Client: The target is small ribosomal subunit protein uS8 from Planctomycetota.

Target sequence: MHSDPIADMLTRIRNAGKARLNYVNIKKSKICMGVAKVLQNEGYVTGFETVDDGTGQGLIRIELKYTLDGMPAITEIKRVSKTGRRLYCSVDKLPYVMNGMGIAIVTTNKGVMTDGQCRKDKVSGEILCTVC

Starting minibinder: MAEEIFEEFKELMKEWKERMKKLGNSEDLKKVDRILERLKEAYSAMKSGSSATPSSGEDLTPSEFRRFFRRRLAIIEVLIEKAEEEKRRRRR

Consultant: All structures and binding outcomes here are predictions from computer-built interfaces, not measurements.

Client: The first round makes the binder replacements Glu27Lys, Lys31Gln and Leu79Thr. In helix 2, Glu27 has no steady contact, while Lys31 meets target Gln40 and Asn41; Leu79, in helix 3, grazes target Lys65. Is the variant predicted to bind worse?

Consultant: No, far better, and it becomes the current lead. Gln31 hydrogen-bonds to the target's Gln40 and Val45 backbone and to Lys65, which Thr79 also bonds. Lys27 only brushes target Gln40. Neutral polar groups probably suit the charged Lys65, though no replacement can be credited alone.

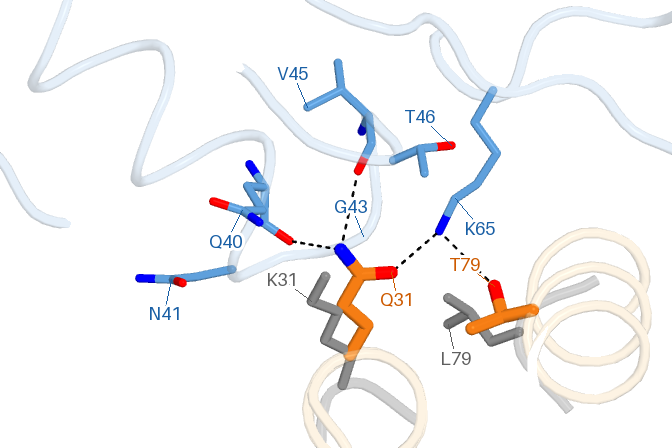
Lys31Gln and Leu79Thr near target Gln40, Val45 and Lys65, with old side chains gray, new ones orange and target residues blue. Dashes in these pictures mark polar contacts in a single prediction; the description keeps to bonds found in a majority of the models.

Client: Ala74 and Lys82, in helix 3, rest against target Thr67 and Thr46 respectively. Do Ala74Glu and Lys82Glu tend to improve or spoil binding?

Consultant: Neither, by prediction, so the current lead stays. Glu74 sits near the like-charged target Asp69, and Glu82 skims target Thr46 and Lys65. Both sites may be exposed enough to tolerate acids.

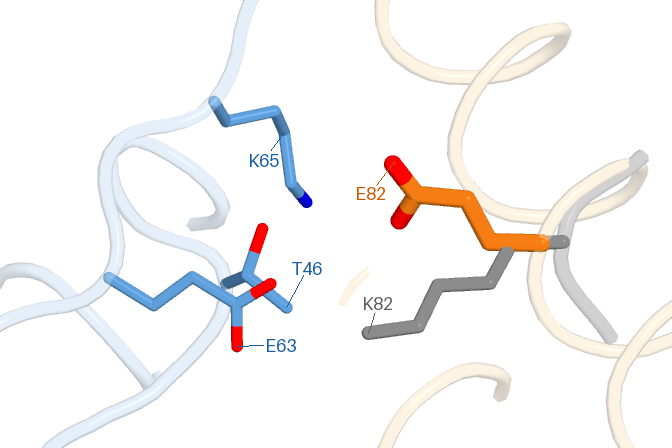
Lys82Glu near target Thr46, Glu63 and Lys65.

Client: The binder's loop residue Leu60 lies against target Met98 and Asn99. Arg71, in helix 3, touches target Met71 and bonds to Pro72's backbone and Thr75. With Leu60Tyr and Arg71Pro, is binding better, worse or the same?

Consultant: Far worse in the prediction, with no reliable placement of the binder. Proline probably disrupts the helix, and tyrosine may crowd the loop.

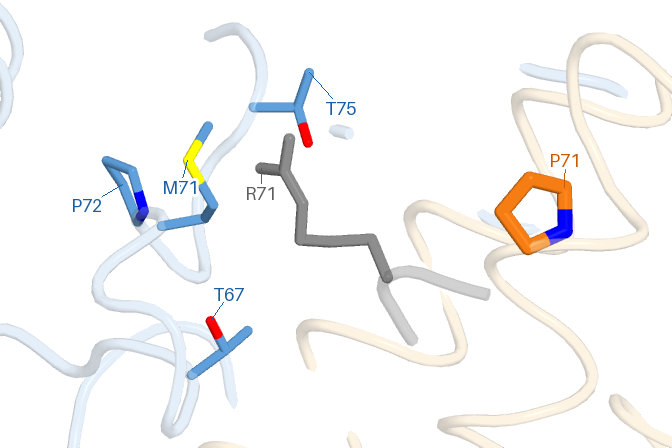
Arg71Pro laid onto the earlier design's pose, near target Met71, Pro72 and Thr75.

Client: Binder Arg34 forms a salt bridge with target Glu42, and Glu81 leans on target Leu68. Might Arg34Tyr with Glu81Ile bind more poorly?

Consultant: Yes, poorer binding is expected. Tyr34 hydrogen-bonds to target Glu42 and Ile81 still meets Leu68, but binder Gln31 loses its bond to target Val45. The ring may nudge helix 2 out of place.

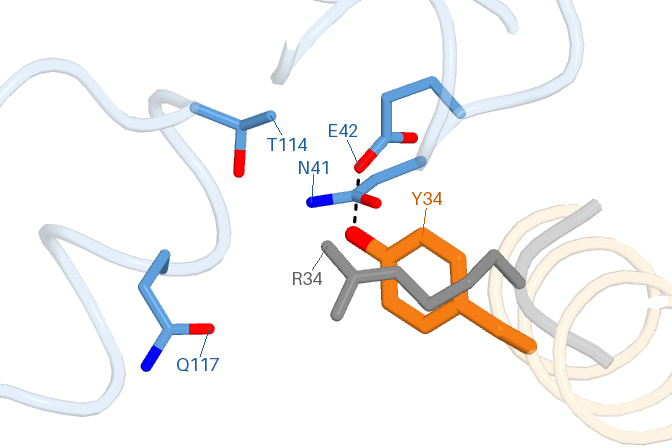
Arg34Tyr near target Asn41 and Glu42.

Client: Arg34Ala also changes that salt-bridging arginine, and comes with Ile75Val, where the isoleucine touches target Lys65, Thr67 and Ala73. Is this worse than the current lead?

Consultant: No, it is predicted to be better, and both replacements carry forward. Ala34 still touches target Glu42, Val75 keeps to Ala73, and binder Val78 now reaches target Tyr66. Smaller side chains may let the helices settle closer, and the salt bridge appears dispensable.

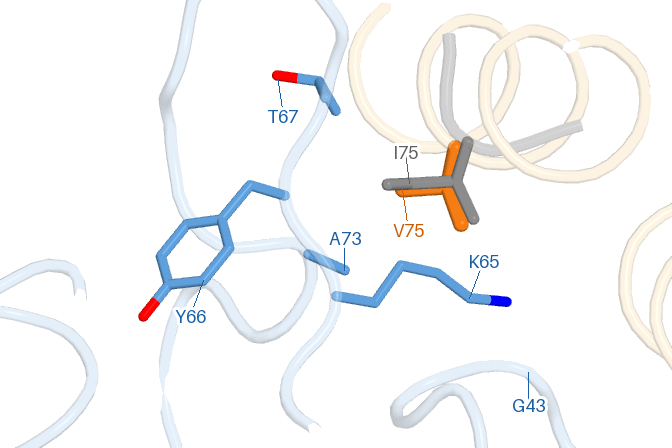
Ile75Val near target Lys65, Thr67 and Ala73.

Client: In helix 3, Phe69 contacts target Met101, and Arg72 lies against target Tyr44. Do Phe69Met and Arg72Val help or harm?

Consultant: They are predicted to harm binding greatly, leaving no dependable complex. Valine may be too short for Tyr44, or the phenylalanine ring may be needed beside Met101.

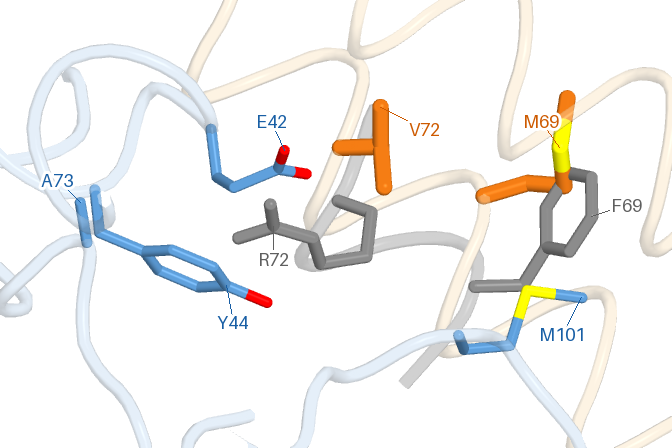
Arg72Val and Phe69Met near target Tyr44 and Met101.

Client: Binder Phe68 touches target Thr75 and Met98, and Ala74 touches Thr67. Is Phe68Met with Ala74Met better, worse or the same?

Consultant: About the same in the model, so neither is kept. Met68 meets target Thr75 and Met101, while Met74 reaches Thr67 and Asp69. Flexible, nonpolar methionine seemingly stands in for the ring.

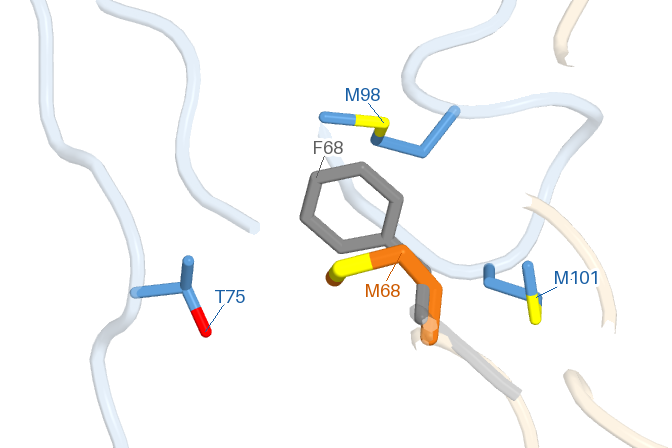
Phe68Met near target Thr75, Met98 and Met101.

Client: Binder Arg71 touches target Met71 and bonds to Thr67 and Pro72; Val78 sits along target Lys65 to Leu68. Might Arg71Met with Val78Phe weaken binding?

Consultant: Yes, weaker binding is expected. The new methionine touches only target Met71, without the hydrogen bonds, and Phe78 reaches nothing valine didn't. The bonds seem to be surrendered with nothing in return.

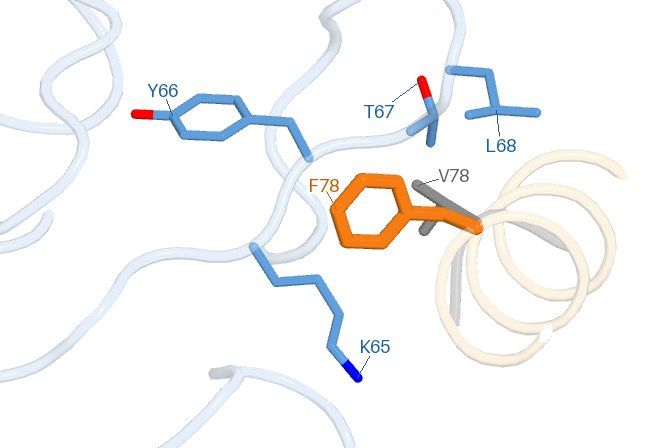
Val78Phe near target Lys65, Tyr66, Thr67 and Leu68.

Client: Binder Lys27 grazes target Gln40, Thr46 and Gly47, and Arg72 contacts Tyr44. Is the variant with Lys27Phe and Arg72Phe worse?

Consultant: Yes, far worse by prediction, and its position on the target is uncertain. A ring may not substitute for arginine's long, charged side chain, though Phe27 could share the blame.

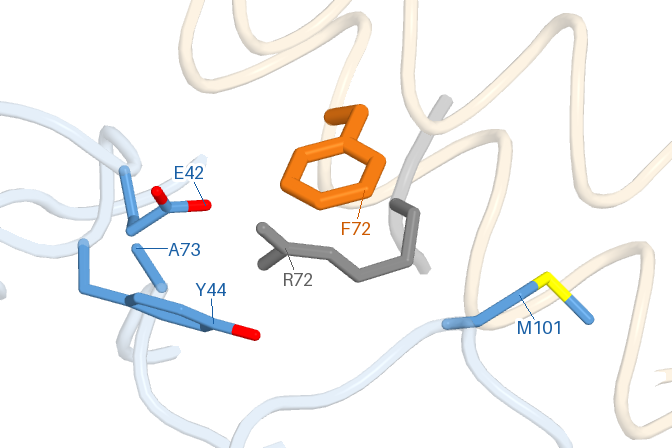
Arg72Phe near target Glu42, Tyr44 and Met101.

Client: Binder Ala34 touches target Glu42, and Phe65 touches Asn99 and Met101. Do Ala34Leu and Phe65Trp improve or spoil things?

Consultant: They tend to spoil predicted binding. Leu34 shifts to target Asn41, and Trp65 finds no new partners. Binder Gln31 loses a bond to target Thr46, and Arg38 its salt bridge to Asp115, suggesting that the added bulk displaces helix 2.

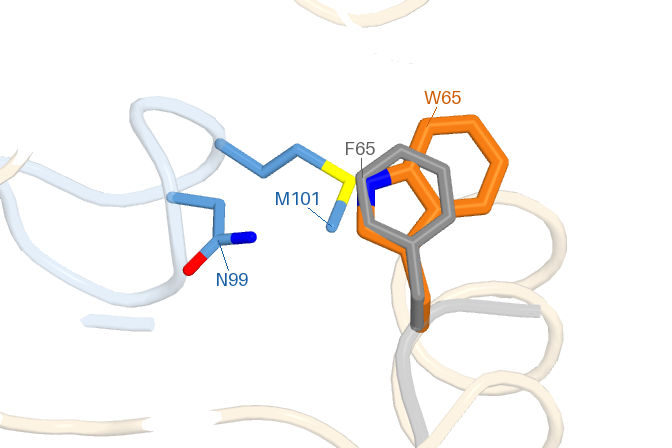
Phe65Trp near target Asn99 and Met101.

Client: Next are Ala34Ser, at that same Glu42 contact, and Ile35Lys, where the isoleucine skims target Glu42 and Gly43. Better, worse or the same?

Consultant: Far worse, as modelled. Ser34 hardly reaches target Glu42, while Lys35 bonds to its backbone. Binder Gln31 loses its bonds to target Val45 and Thr46, and Glu37 its salt bridge to Lys120. Fitting in a lysine may disturb more than it adds.

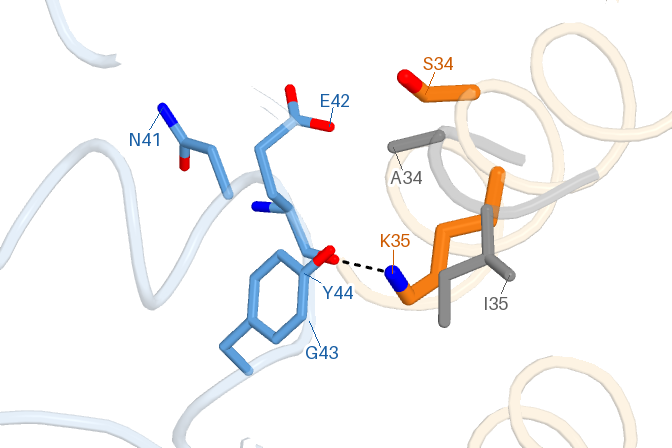
Ile35Lys and Ala34Ser near target Glu42 and Gly43.

Client: Binder Leu60 meets target Met98 and Asn99, Arg72 meets Tyr44, and Lys82 brushes Thr46. Might Leu60Gln, Arg72Glu and Lys82Val together bind more poorly?

Consultant: Yes, much poorer binding is expected, without a trustworthy arrangement. Glutamate near the acidic target Glu42 and a polar group beside Met98 are both plausible causes.

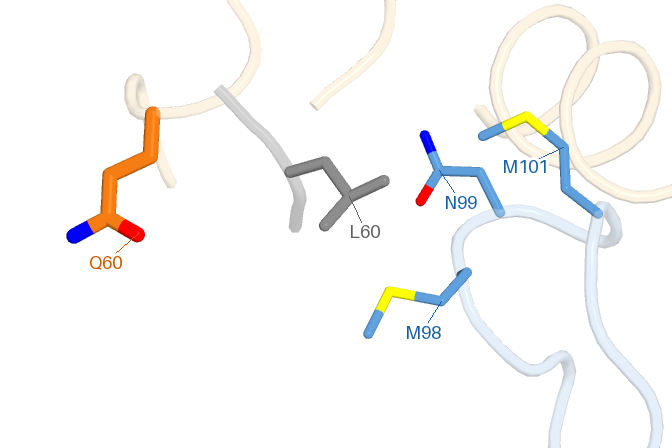
Leu60Gln laid onto the earlier design's pose, near target Met98, Asn99 and Met101.

Client: Binder Gln31 bonds to target Lys65 and the backbone of Gln40, Val45 and Thr46, while Lys82 brushes Thr46. Is Gln31Leu with Lys82Thr worse?

Consultant: Yes, it is predicted to be worse. Leu31 touches target Glu42 and Gly43 but cannot make those hydrogen bonds, and Thr82 has no lasting contact. Losing the amide is the likelier cause.

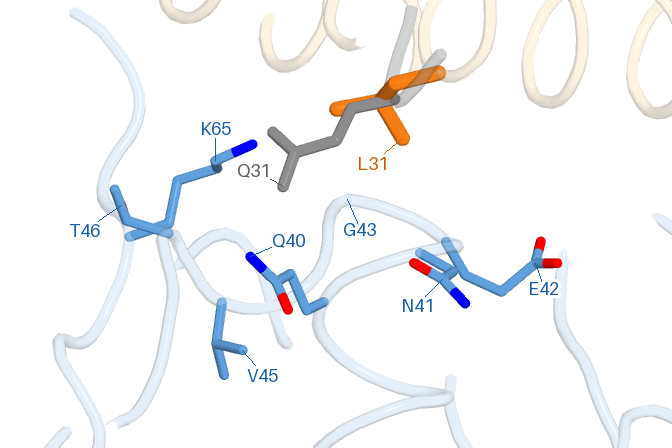
Gln31Leu near target Gln40, Gly43, Val45, Thr46 and Lys65.

Client: In the binder's loop, Thr53 touches target Tyr96 and Ser55 has no steady partner; in helix 3, Val75 touches Ala73. Do Thr53Tyr, Ser55Met and Val75Ala help or harm?

Consultant: The prediction shows great harm. Tyr53 and Ala75 keep their partners and Met55 reaches target Pro95, yet binder Gln31 loses its bonds to target Val45 and Thr46. The contacts at the replaced sites don't explain so large a drop.

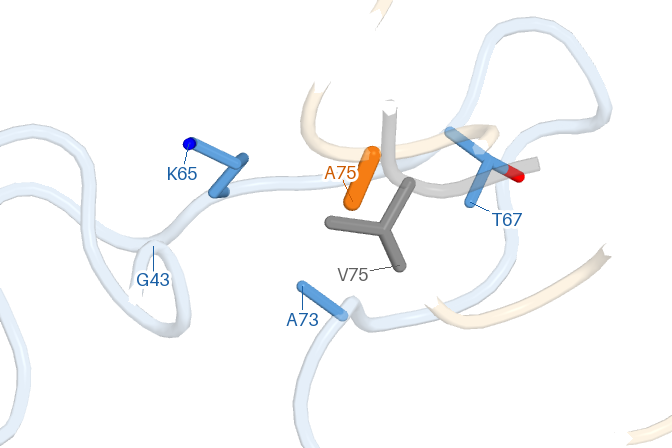
Val75Ala near target Lys65, Thr67 and Ala73.

Client: Binder Arg38 forms salt bridges with target Glu42 and Asp115, bonds to Gly102's backbone and touches Ile103. Leu60 meets target Met98 and Asn99. Is Arg38Phe with Leu60Val better, worse or the same?

Consultant: Far worse in the prediction. Val60 keeps its partners, while Phe38 lies along target Gly100 to Gly102 with none of those polar links. The nearby acids probably favor a positive charge.

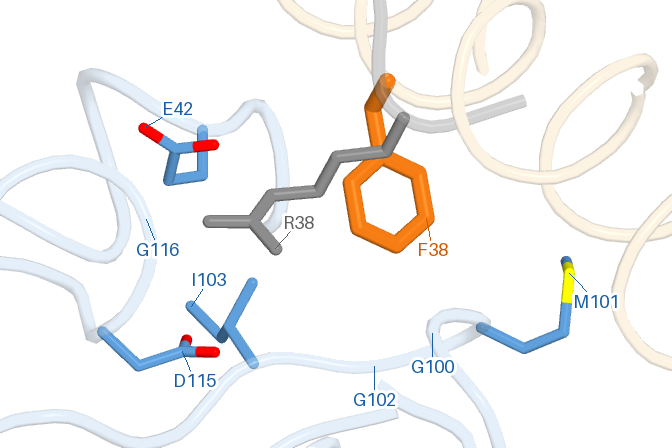
Arg38Phe near target Glu42, Met101, Gly102 and Asp115.

Client: The binder's loop residue Ala52 grazes target Tyr96, and Arg71 touches target Met71 while bonding to Thr67 and Pro72. Might Ala52Leu with Arg71Phe bind more poorly?

Consultant: No, it should bind better, and becomes the current lead. Phe71 spreads over target Thr67, Met71, Ala73 and Thr75, perhaps repaying the lost bonds as methionine did not. Leu52 rests on target Tyr96, whose backbone now pairs with that of binder Pro54 and Ser56. Either replacement could drive the gain.

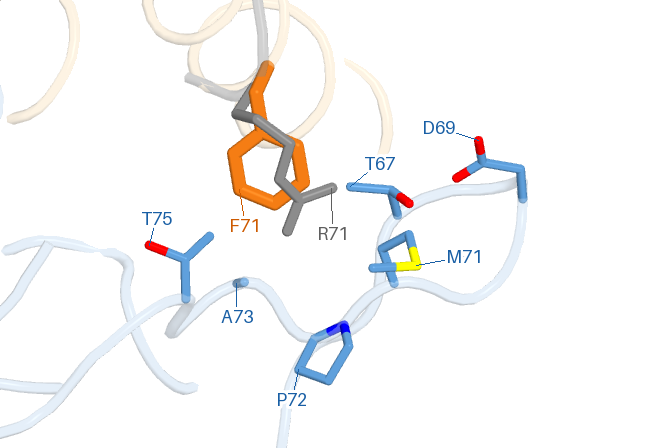
Arg71Phe near target Thr67, Met71, Ala73 and Thr75.

Client: Binder Ala42 touches target Met101, and Pro54 sits against Lys93 and Leu94 while bonding to Tyr96's backbone. Is Ala42Gln with Pro54Leu worse?

Consultant: Yes, far worse, as computed. Gln42 bonds to target Asn99's backbone, but Leu54 merely touches Tyr96, and binder Glu37 and Arg38 lose their salt bridges. Proline may hold the loop in shape, and glutamine may prop helix 2 away.

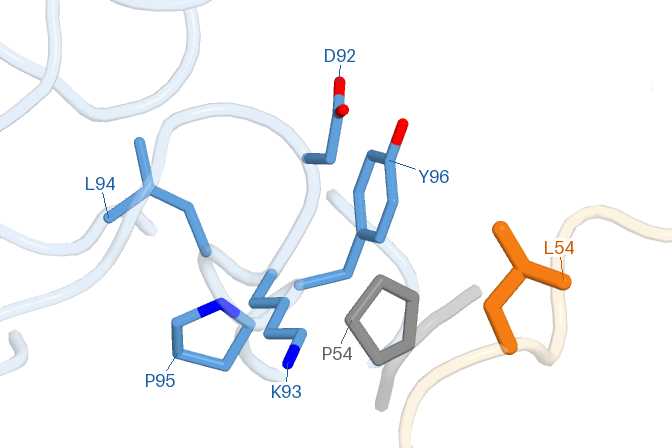
Pro54Leu near target Lys93, Leu94 and Tyr96.

Client: In helix 2, Lys30 skims target Asn41 and Ala45 has no steady contact. Do Lys30Ile and Ala45Ile improve or spoil binding?

Consultant: They spoil it badly in the prediction, which finds no convincing fit. Such slight contacts don't explain that; branched side chains might disturb the binder's own fold.

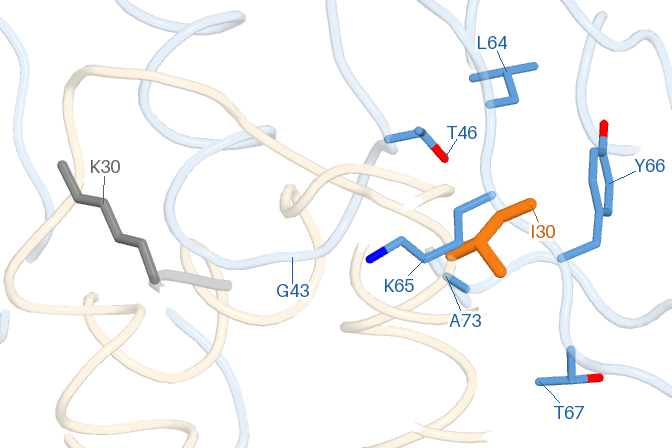
Lys30Ile laid onto the earlier design's pose, with target Gly43, Thr46 and Lys65.

Client: Which design comes out best overall?

Consultant: The one carrying Glu27Lys, Lys31Gln, Arg34Ala, Ala52Leu, Arg71Phe, Ile75Val and Leu79Thr. It is predicted to bind far better than the start, with a confidently modelled interface.

Final sequence: MAEEIFEEFKELMKEWKERMKKLGNSKDLKQVDAILERLKEAYSAMKSGSSLTPSSGEDLTPSEFRRFFRFRLAVIEVTIEKAEEEKRRRRR

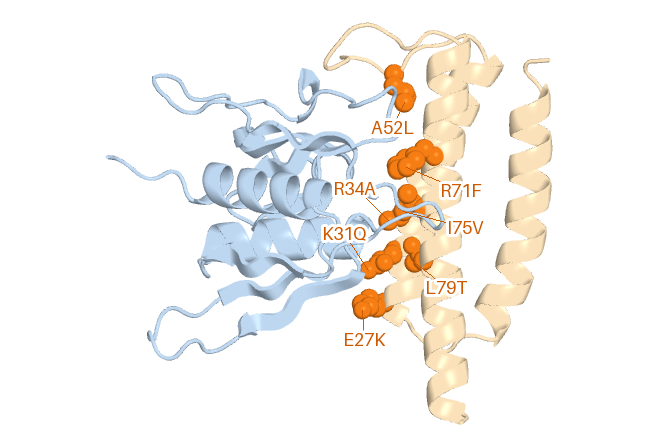
The whole final complex, with the target pale blue, the binder pale orange and side chains that differ from the start as orange spheres.

Client: What does this target want from a binder?

Consultant: Replacements came in groups, so single positions remain inferences. The predictions favor neutral hydrogen bonders, Gln31 and Thr79, facing target Lys65 and the nearby backbone. They favor small Ala34 beside target Glu42, and Glu37 and Arg38 paired with target Lys120 and Asp115.

Around target Met98 and Met101, they favor nonpolar side chains at binder positions 39, 42, 60, 65, 68 and 69. Along target Lys65 to Thr75, binder Phe71, Val75 and Val78 fit well, and Arg72 is best left against target Tyr44. In the loop, they favor Leu52 on target Tyr96, with Pro54 and Ser56 pairing with its backbone. Binder position 74 seems tolerant.

They disfavor bulk at binder positions 34 and 42, lysine at 35, proline within helix 3, nonpolar replacements for Gln31 or Arg38, and every variant tried that replaces Leu60 or Arg72.